User: An arginine sits on a loop beside a largely helical patch of my target, catechol O-methyltransferase from leotiomyceta. How does my 73-residue minibinder meet this site?

Target: MPEFDEKKAYVEQEDVFFDDGREIELLHYIYGRSDIDELRGSPEGILGAIDDFGRTKKYLMNVGEDKGRIVTDLIAEVKPKVMVELGGYVGYSTLLFANAVRKAGGTRYYSLERNPEFAAVITSLLDLSGLRDIARVIVGPSDAGLARLHSSGTISKIDLMFLDHYKPAYVSDLKLCERLGLVGVGSVLAADNVIKPGNPPYLAYVRSSVADKKAAKGGKVDGFEERTAKQYEKREGEEKLDGGEGDPSLVYESKLVHSFEPTGVPDAVEITRCTGREG

Starting binder: MEEEEDEEEEEEEAERHYKRFMAILEYQLKFSPRAEVYEEVFEIFLYYAKGFNGELRQPLEEIVEEQRKKRKK

In silico complex, binder last:
């Protein structure tokens, strides 16, 4: 088990949802730093500045350095040509993972971000970091963005997908990718937040055998802990998830990798490899 | 009644996001050295603004044009 460095902890997460403009404050903070000229062209420098803000100013819901290392190690192993992230927030994972993809010889990184103000923050940080040549933000709902990337011919296969968005959408978006052929044999998935707050439907799906997936009676937003489930039920009334089938013939091999939130709260990343097809 | 509460909540959320679009655009003009990045951020806001009626486009255009004039000076 890894250990969490309490000296690097972000400030306490004071709420499940906050809407105080802290993402805009982050931009002001970064651009107002006396070392801004050293940050230009430096993804590592900018990531350090984002961490500094989270440690000393206000909590940010970033993947963080600990879970980020799990994914950058995976990127170095898989060497994805095309990587897609679902949910970019302020671009911490976007910068960290796009830089890793470039180092591994990849060609494209797409961040699908529903919130346009967050998408704008990511765009600004991609420019500052020098990563715009490999990474782009697709603003809007993730299912629409995935469908558009496919139908336009922009991508034909996702080599590595990082899931870090609306937790009930993990399964539906994965099934959409399977239906479109974006995820298939050779694809790798990394899913954040599978312990905190948890994602039992997603874990059940990627850990199921082909036979069990073919026998399943459809996906539901059940199995989330009670408080989280109530929040998702309210949000689900605002945005309806696609109930379409995936490709249950795909063989997945999954592994849980324990880690920590930036605050030190235990969490994990579920890593899944599509190793074949049955039937 | 429930329908009216949903509409008021949507308008409040839209107004909050609109104000944040304006703030982000002003930050980009002030702190970003590259016009193509500003235009990309602006296109993201136009994407969101298409979910409002056409009235939002004029306030955005006026503010953007004022900021462009300030940057040229």
């Amino acid at each position: 088990m890894p250990e969490f460095d309490e000296k690097k902890a972000y400030v306490e997460q004071e709420d499940v949802f906050f809407d105080d403009g802290r993402e805009i404050e982050l931009l002001h903070y970064i651009y107002g730093r006396s070392d801004i000229d050293e940050l230009r062209g430096s993804p590592e420098g900018i990531l350090g500045a984002i961490d500094d803000f989270g440690r000393t100013k206000k909590y940010l819901m970033n993947v963080g350095e600990d879970k980020g290392r799990i994914v950058t190690d995976l990127i170095a192993e898989v060497k994805p040509k095309v990587m897609v992230e679902l949910g970019g927030y302020v671009g911490y994972s976007t910068l960290l993972f796009a830089n890793a993809v470039r180092k591994a010889g990849g060609t494209r990184y797409y961040s699908l971000e529903r919130n346009p103000e967050f998408a704008a923050v990511i765009t600004s940080l991609l420019d500052l970091s020098g990563l715009r040549d490999i990474a782009r933000v697709i603003v809007g709902p993730s299912d629409a963005g995935l469908a558009r990337l496919h139908s336009s011919g922009t991508i034909s296969k996702i080599d590595l997908m990082f899931l870090d968005h609306y937790k009930p959408a993990y399964v539906s978006d994965l099934k959409l990718c399977e239906r479109l052929g974006l995820v298939g044999v050779g694809s790798v998935l990394a899913a954040d937040n599978v312990i905190k707050p948890g994602n039992p439907p997603y874990l059940a799906y990627v850990r199921s055998s082909v036979a069990d997936k073919k026998a399943a009676k459809g996906g539901k937003v059940d199995g989330f802990e009670e408080r989280t489930a109530k929040q998702y039920e309210k949000r689900e009334g605002e945005e309806k998830l696609d109930g379409g089938e995936g490709d249950p013939s795909l063989v997945y091999e999954s592994k849980l990798v324990h880690s920590f939130e930036p605050t030190g709260v235990p969490d994990a990343v579920e890593i899944t490899r599509c190793t074949g097809r049955e039937g | 009644m429930e329908e009216e509460e949903d509409e008021e909540e949507e308008e409040e959320e839209a107004e909050r996001h609109y104000k944040r679009f304006m703030a982000i655009l002003e930050y980009q003009l002030k702190f970003s050295p590259r016009a193509e990045v500003y235009e990309e951020v602006f296109e993201i806001f136009l994407y969101y603004a298409k979910g409002f009626n056409g009235e939002l486009r004029q306030p955005l255009e006026e503010i953007v044009e004022e900021q462009r004039k300030k940057r040229k000076k």

Advisor: That arginine, target Arg132, forms a salt bridge with binder Glu40. Two binder helices cover the surface around target Ala120, while binder Arg16 and Arg20 pair with target Asp19. The structures are computed, so every effect on binding is a prediction rather than a measurement.

User: What does Phe31Gln do to the binder?

Advisor: It is predicted to bind worse. Binder Phe31, in a loop, rests against target Tyr31, and losing that aromatic pairing may be the cost. The variant cannot be placed reliably, so its contacts are unknown.

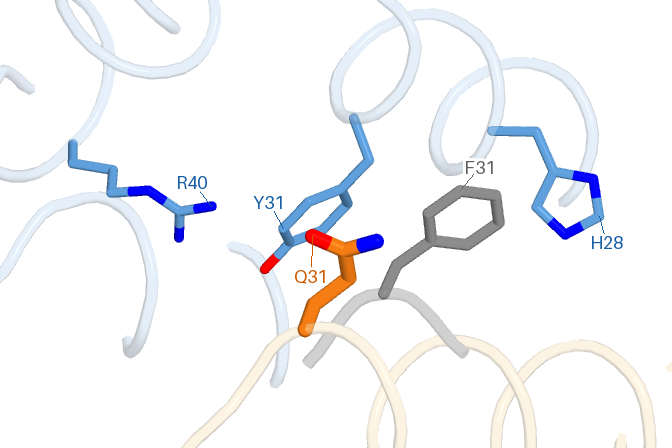
Phe31Gln near target His28, Tyr31 and Arg40, with the old side chain gray, the new one orange and target residues blue. In every panel, a dashed line is a polar contact in that particular model; some don't hold up in repeat predictions, and the text doesn't count them.

User: What about Arg16Ala with Ile24Leu?

Advisor: The pair is inferior by the score, with no dependable pose. In the first helix, alanine cannot keep Arg16's salt bridge to target Asp19, and leucine reshapes a side chain touching target Ile24 and Ala120. Their effects cannot be separated here.

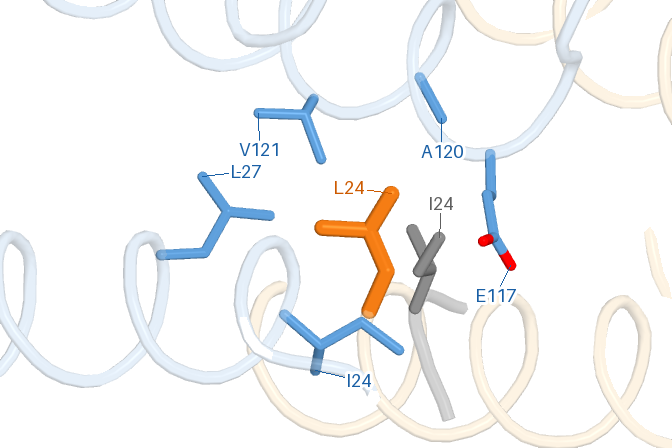
Ile24Leu, overlaid on the earlier pose, near target Ile24, Glu117 and Ala120.

User: And Ala23Asp?

Advisor: It is predicted to bind better and becomes the working design. Ala23, in the first helix, only grazes target Ile24; aspartate also brushes target His28, and binder Gln28 now packs against target Ser124. A carboxylate may suit the nearby histidine, though such light contacts explain little.

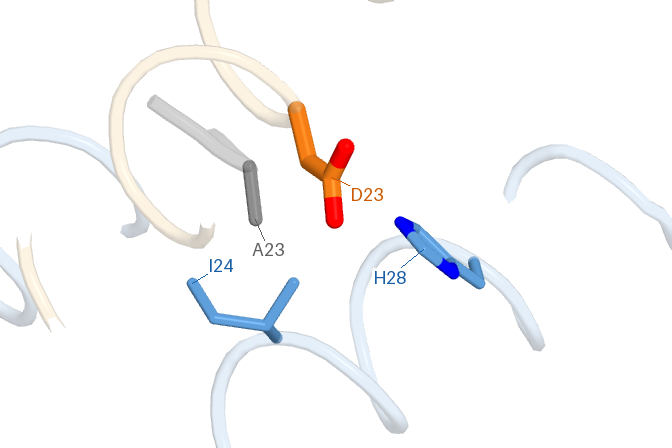
Ala23Asp beside target Ile24 and His28.

User: How do Gln28Pro and Tyr48Leu fare together?

Advisor: They are far inferior by the score, and the pose is uncertain. Gln28 hydrogen-bonds to target Ser124, and Tyr48, in the second helix, lies against target Pro116. Proline cannot make that side-chain bond and may distort the first helix, while leucine lacks tyrosine's flat face. Either could be responsible.

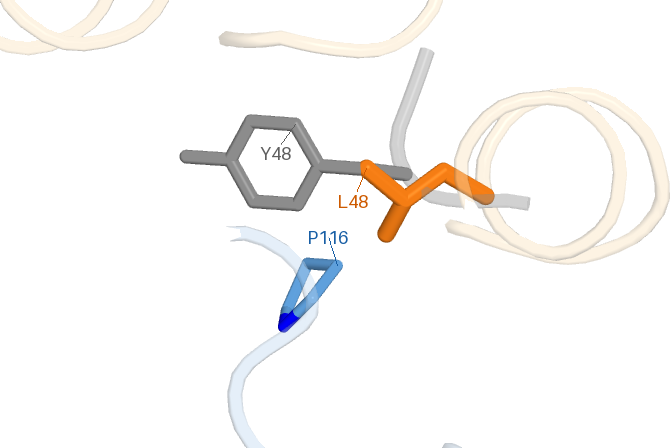
Tyr48Leu beside target Pro116.

User: What happens with Val37Tyr?

Advisor: Predicted binding is far worse. Val37, in the second helix, sits against target Asp127 and Arg132. A bulky ring may not fit this design's arrangement, but there is no trustworthy pose to check.

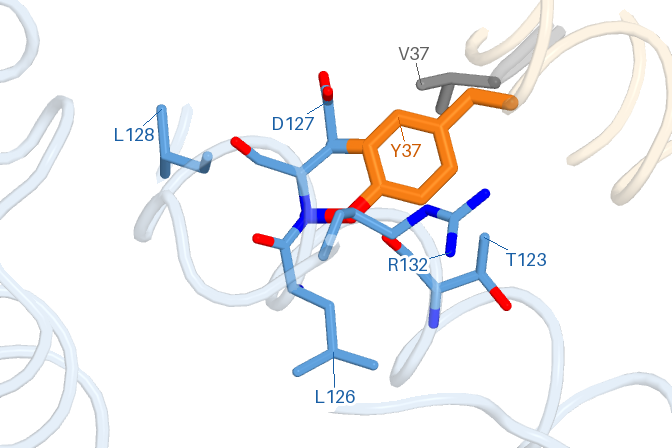
Val37Tyr near target Thr123, Asp127 and Arg132.

User: And Glu40Asp?

Advisor: This variant is inferior by the score. The shorter acid, in the second helix, keeps the salt bridge to target Arg132 but loses contact with target Thr123. That may outweigh the new packing of binder Asp23 against target His28.

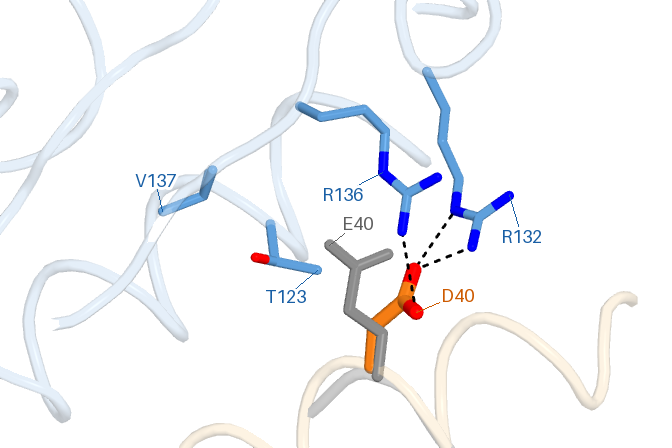
Glu40Asp near target Thr123, Arg132 and Arg136.

User: What about Tyr27Ile with Val37Tyr?

Advisor: The pair is superior by the score, and both join the working design. In the first helix, Ile27 keeps tyrosine's contacts with target His28 and Tyr31 and adds target Leu27, a natural nonpolar partner. Tyr37 stays against target Arg132 and trades packing on target Asp127 for a hydrogen bond to target Asp133.

The binder's second helix gains contacts with target Pro116, Glu117 and Ala120, while binder His17 and Phe21 lose some. Since Val37Tyr alone fares badly, Ile27 may let the binder settle in a way that accommodates the ring.

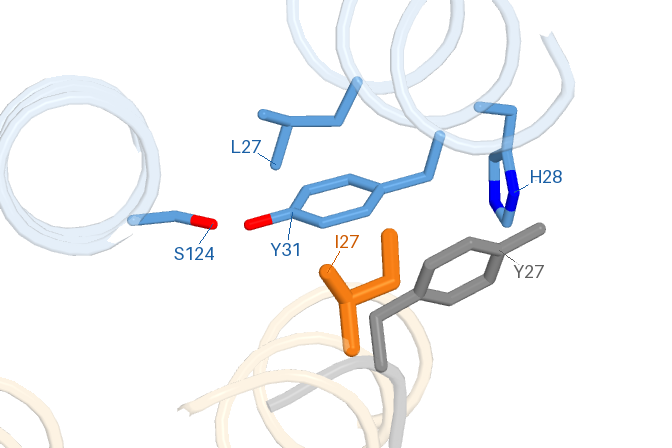
Tyr27Ile near target Leu27, His28 and Tyr31.

User: How about Glu5Phe with Phe31Gln?

Advisor: They are predicted to bind worse. Loop position 5 has no lasting target contact either way. Gln31 stays against target Tyr31 and hydrogen-bonds to target Arg40. Despite other gains, binder Arg20 loses its salt bridge to target Glu117, and binder Tyr37 and Phe45 lose packing, which may explain the decline.

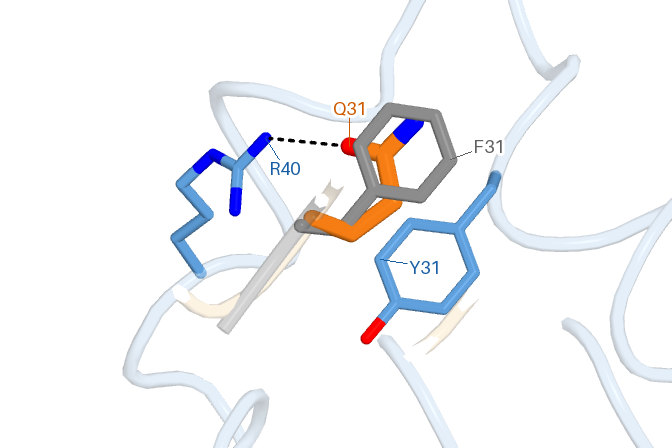
Phe31Gln beside target Tyr31 and Arg40.

User: And Ile24Leu with Glu40Asp?

Advisor: This variant is predicted to bind better, so both substitutions are kept. Leu24 touches target Ile24, Glu117 and Ala120, just as isoleucine does. Asp40 pairs with target Arg132 and Arg136, whereas Glu40 reaches only the former. The added salt bridge plausibly helps, but each substitution also appears in an earlier inferior variant, so context seems to matter.

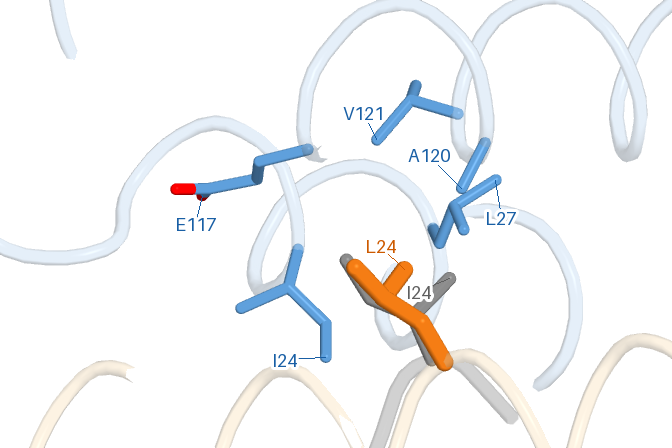
Ile24Leu among target Ile24, Glu117 and Ala120.

User: What does Glu4Lys do?

Advisor: It is about level by the score and is not adopted. Neither side chain at this loop position holds a target contact. Binder Glu13 is no longer near the like-charged target Asp19, without evident benefit.

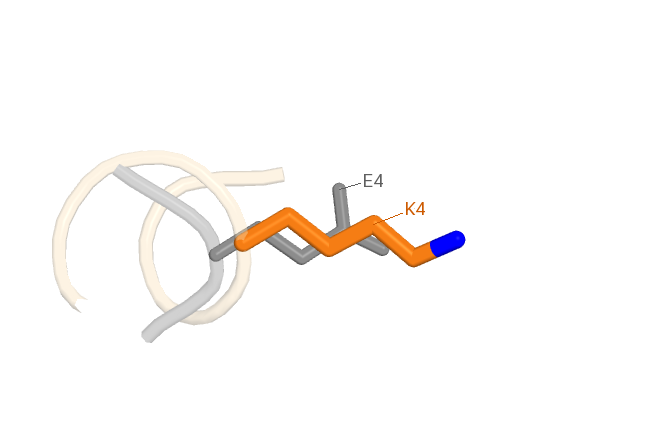
Glu4Lys, with no target residue close enough to draw.

User: What about Leu24Tyr with Asp40Thr?

Advisor: The variant is far inferior by the score and has no reliable placement. Tyrosine may crowd the space Leu24 fills beside target Ile24 and Ala120, and neutral threonine cannot form Asp40's salt bridges to the target arginines. Neither effect is isolated.

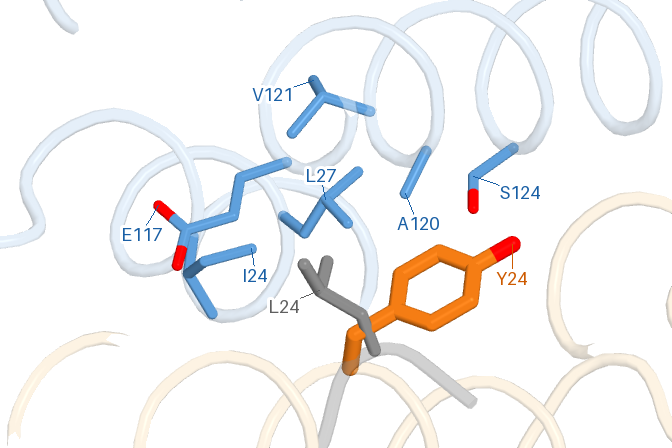
Leu24Tyr near target Ile24, Glu117 and Ala120.

User: And Gln28Leu with Tyr37Phe?

Advisor: They are predicted to bind far worse. Leu28 touches target Ser124 but gives up glutamine's hydrogen bonds to it and to target Asp127. Phe37 lies against target Thr123, Ser124 and Asp127, without Tyr37's hydrogen bonds to target Arg132 and Asp133. Packing apparently cannot replace polar bonding here, though the share of each substitution is unknown.

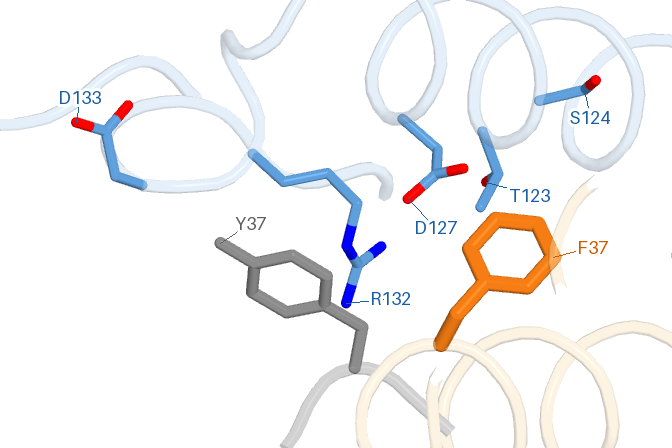
Tyr37Phe near target Thr123, Ser124, Asp127, Arg132 and Asp133.

User: How do Leu24Lys and Ile44Thr fare?

Advisor: By the score they are far inferior, and no convincing pose emerges. Leu24 covers target Ile24 and Ala120, while Ile44, in the second helix, covers target Ala119, Ala120 and Val139. A charge and a smaller polar group probably suit this nonpolar patch poorly.

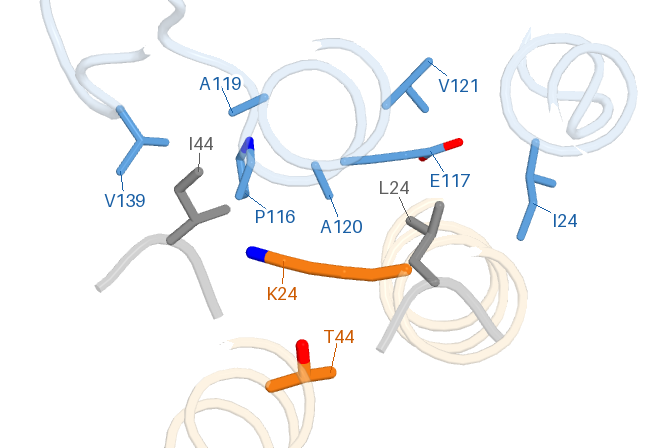
Leu24Lys and Ile44Thr, overlaid on the earlier pose, near target Ile24, Ala119, Ala120 and Val139.

User: What about Glu9Thr with Phe31Gln?

Advisor: The pair is superior by the score and enters the working design. Loop position 9 makes no stable target contact before or after, and Gln31 rests on target Tyr31 as phenylalanine does. Binder Arg16 gains a hydrogen bond to the backbone of target Asp19, and binder Arg20 and Gln28 gain packing on target Gly21 and Ala120, respectively. Binder Tyr37 leaves target Arg132. Phe31Gln also appears in two inferior variants, and its own contacts do not explain the difference.

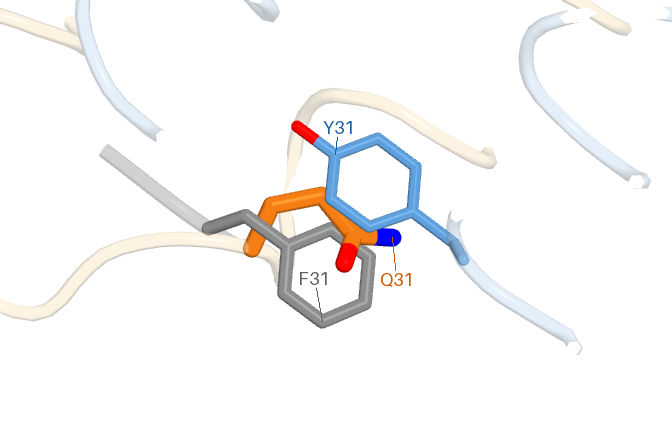
Phe31Gln beside target Tyr31.

User: Which design is best overall?

Advisor: That latest variant, carrying Glu9Thr, Ala23Asp, Ile24Leu, Tyr27Ile, Phe31Gln, Val37Tyr and Glu40Asp. It is predicted to bind far better than the start, with a confidently modeled interface.

Final binder: MEEEEDEETEEEEAERHYKRFMDLLEIQLKQSPRAEYYEDVFEIFLYYAKGFNGELRQPLEEIVEEQRKKRKK

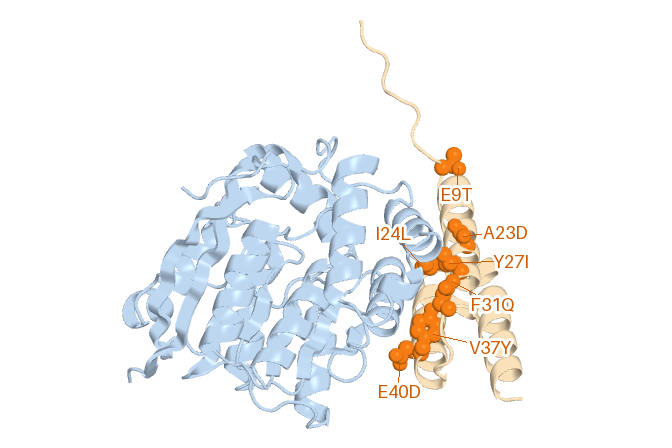
The final complex, with the target pale blue, the binder pale orange and side chains that differ from the start as orange spheres.

User: So what does this target want from a binder?

Advisor: The predictions favor a nonpolar center, with aliphatic side chains at binder positions 24, 27 and 44 covering target Ile24, Leu27, Ala120 and Val139. Aromatic rings extend it: binder Phe45 meets target Ala120, and binder Tyr47 and Tyr48 meet target Pro116.

Around that center, they favor matched polar partners. Binder Arg16 and Arg20 pair with target Asp19, binder Arg34 with target Asp127, and binder Asp40 with target Arg132 and Arg136. In the final model, binder Asp23 hydrogen-bonds to target His28, and binder Gln28 and Tyr37 both bond to target Ser124.

Paired substitutions argue against a ring or charge at binder position 24, proline at 28, threonine at 40 or 44, and stripping the polar groups from 28 and 37 together. Gln31, Tyr37 and Asp40 are each inferior as single binder substitutions, so the predictions favor them only in suitable combinations.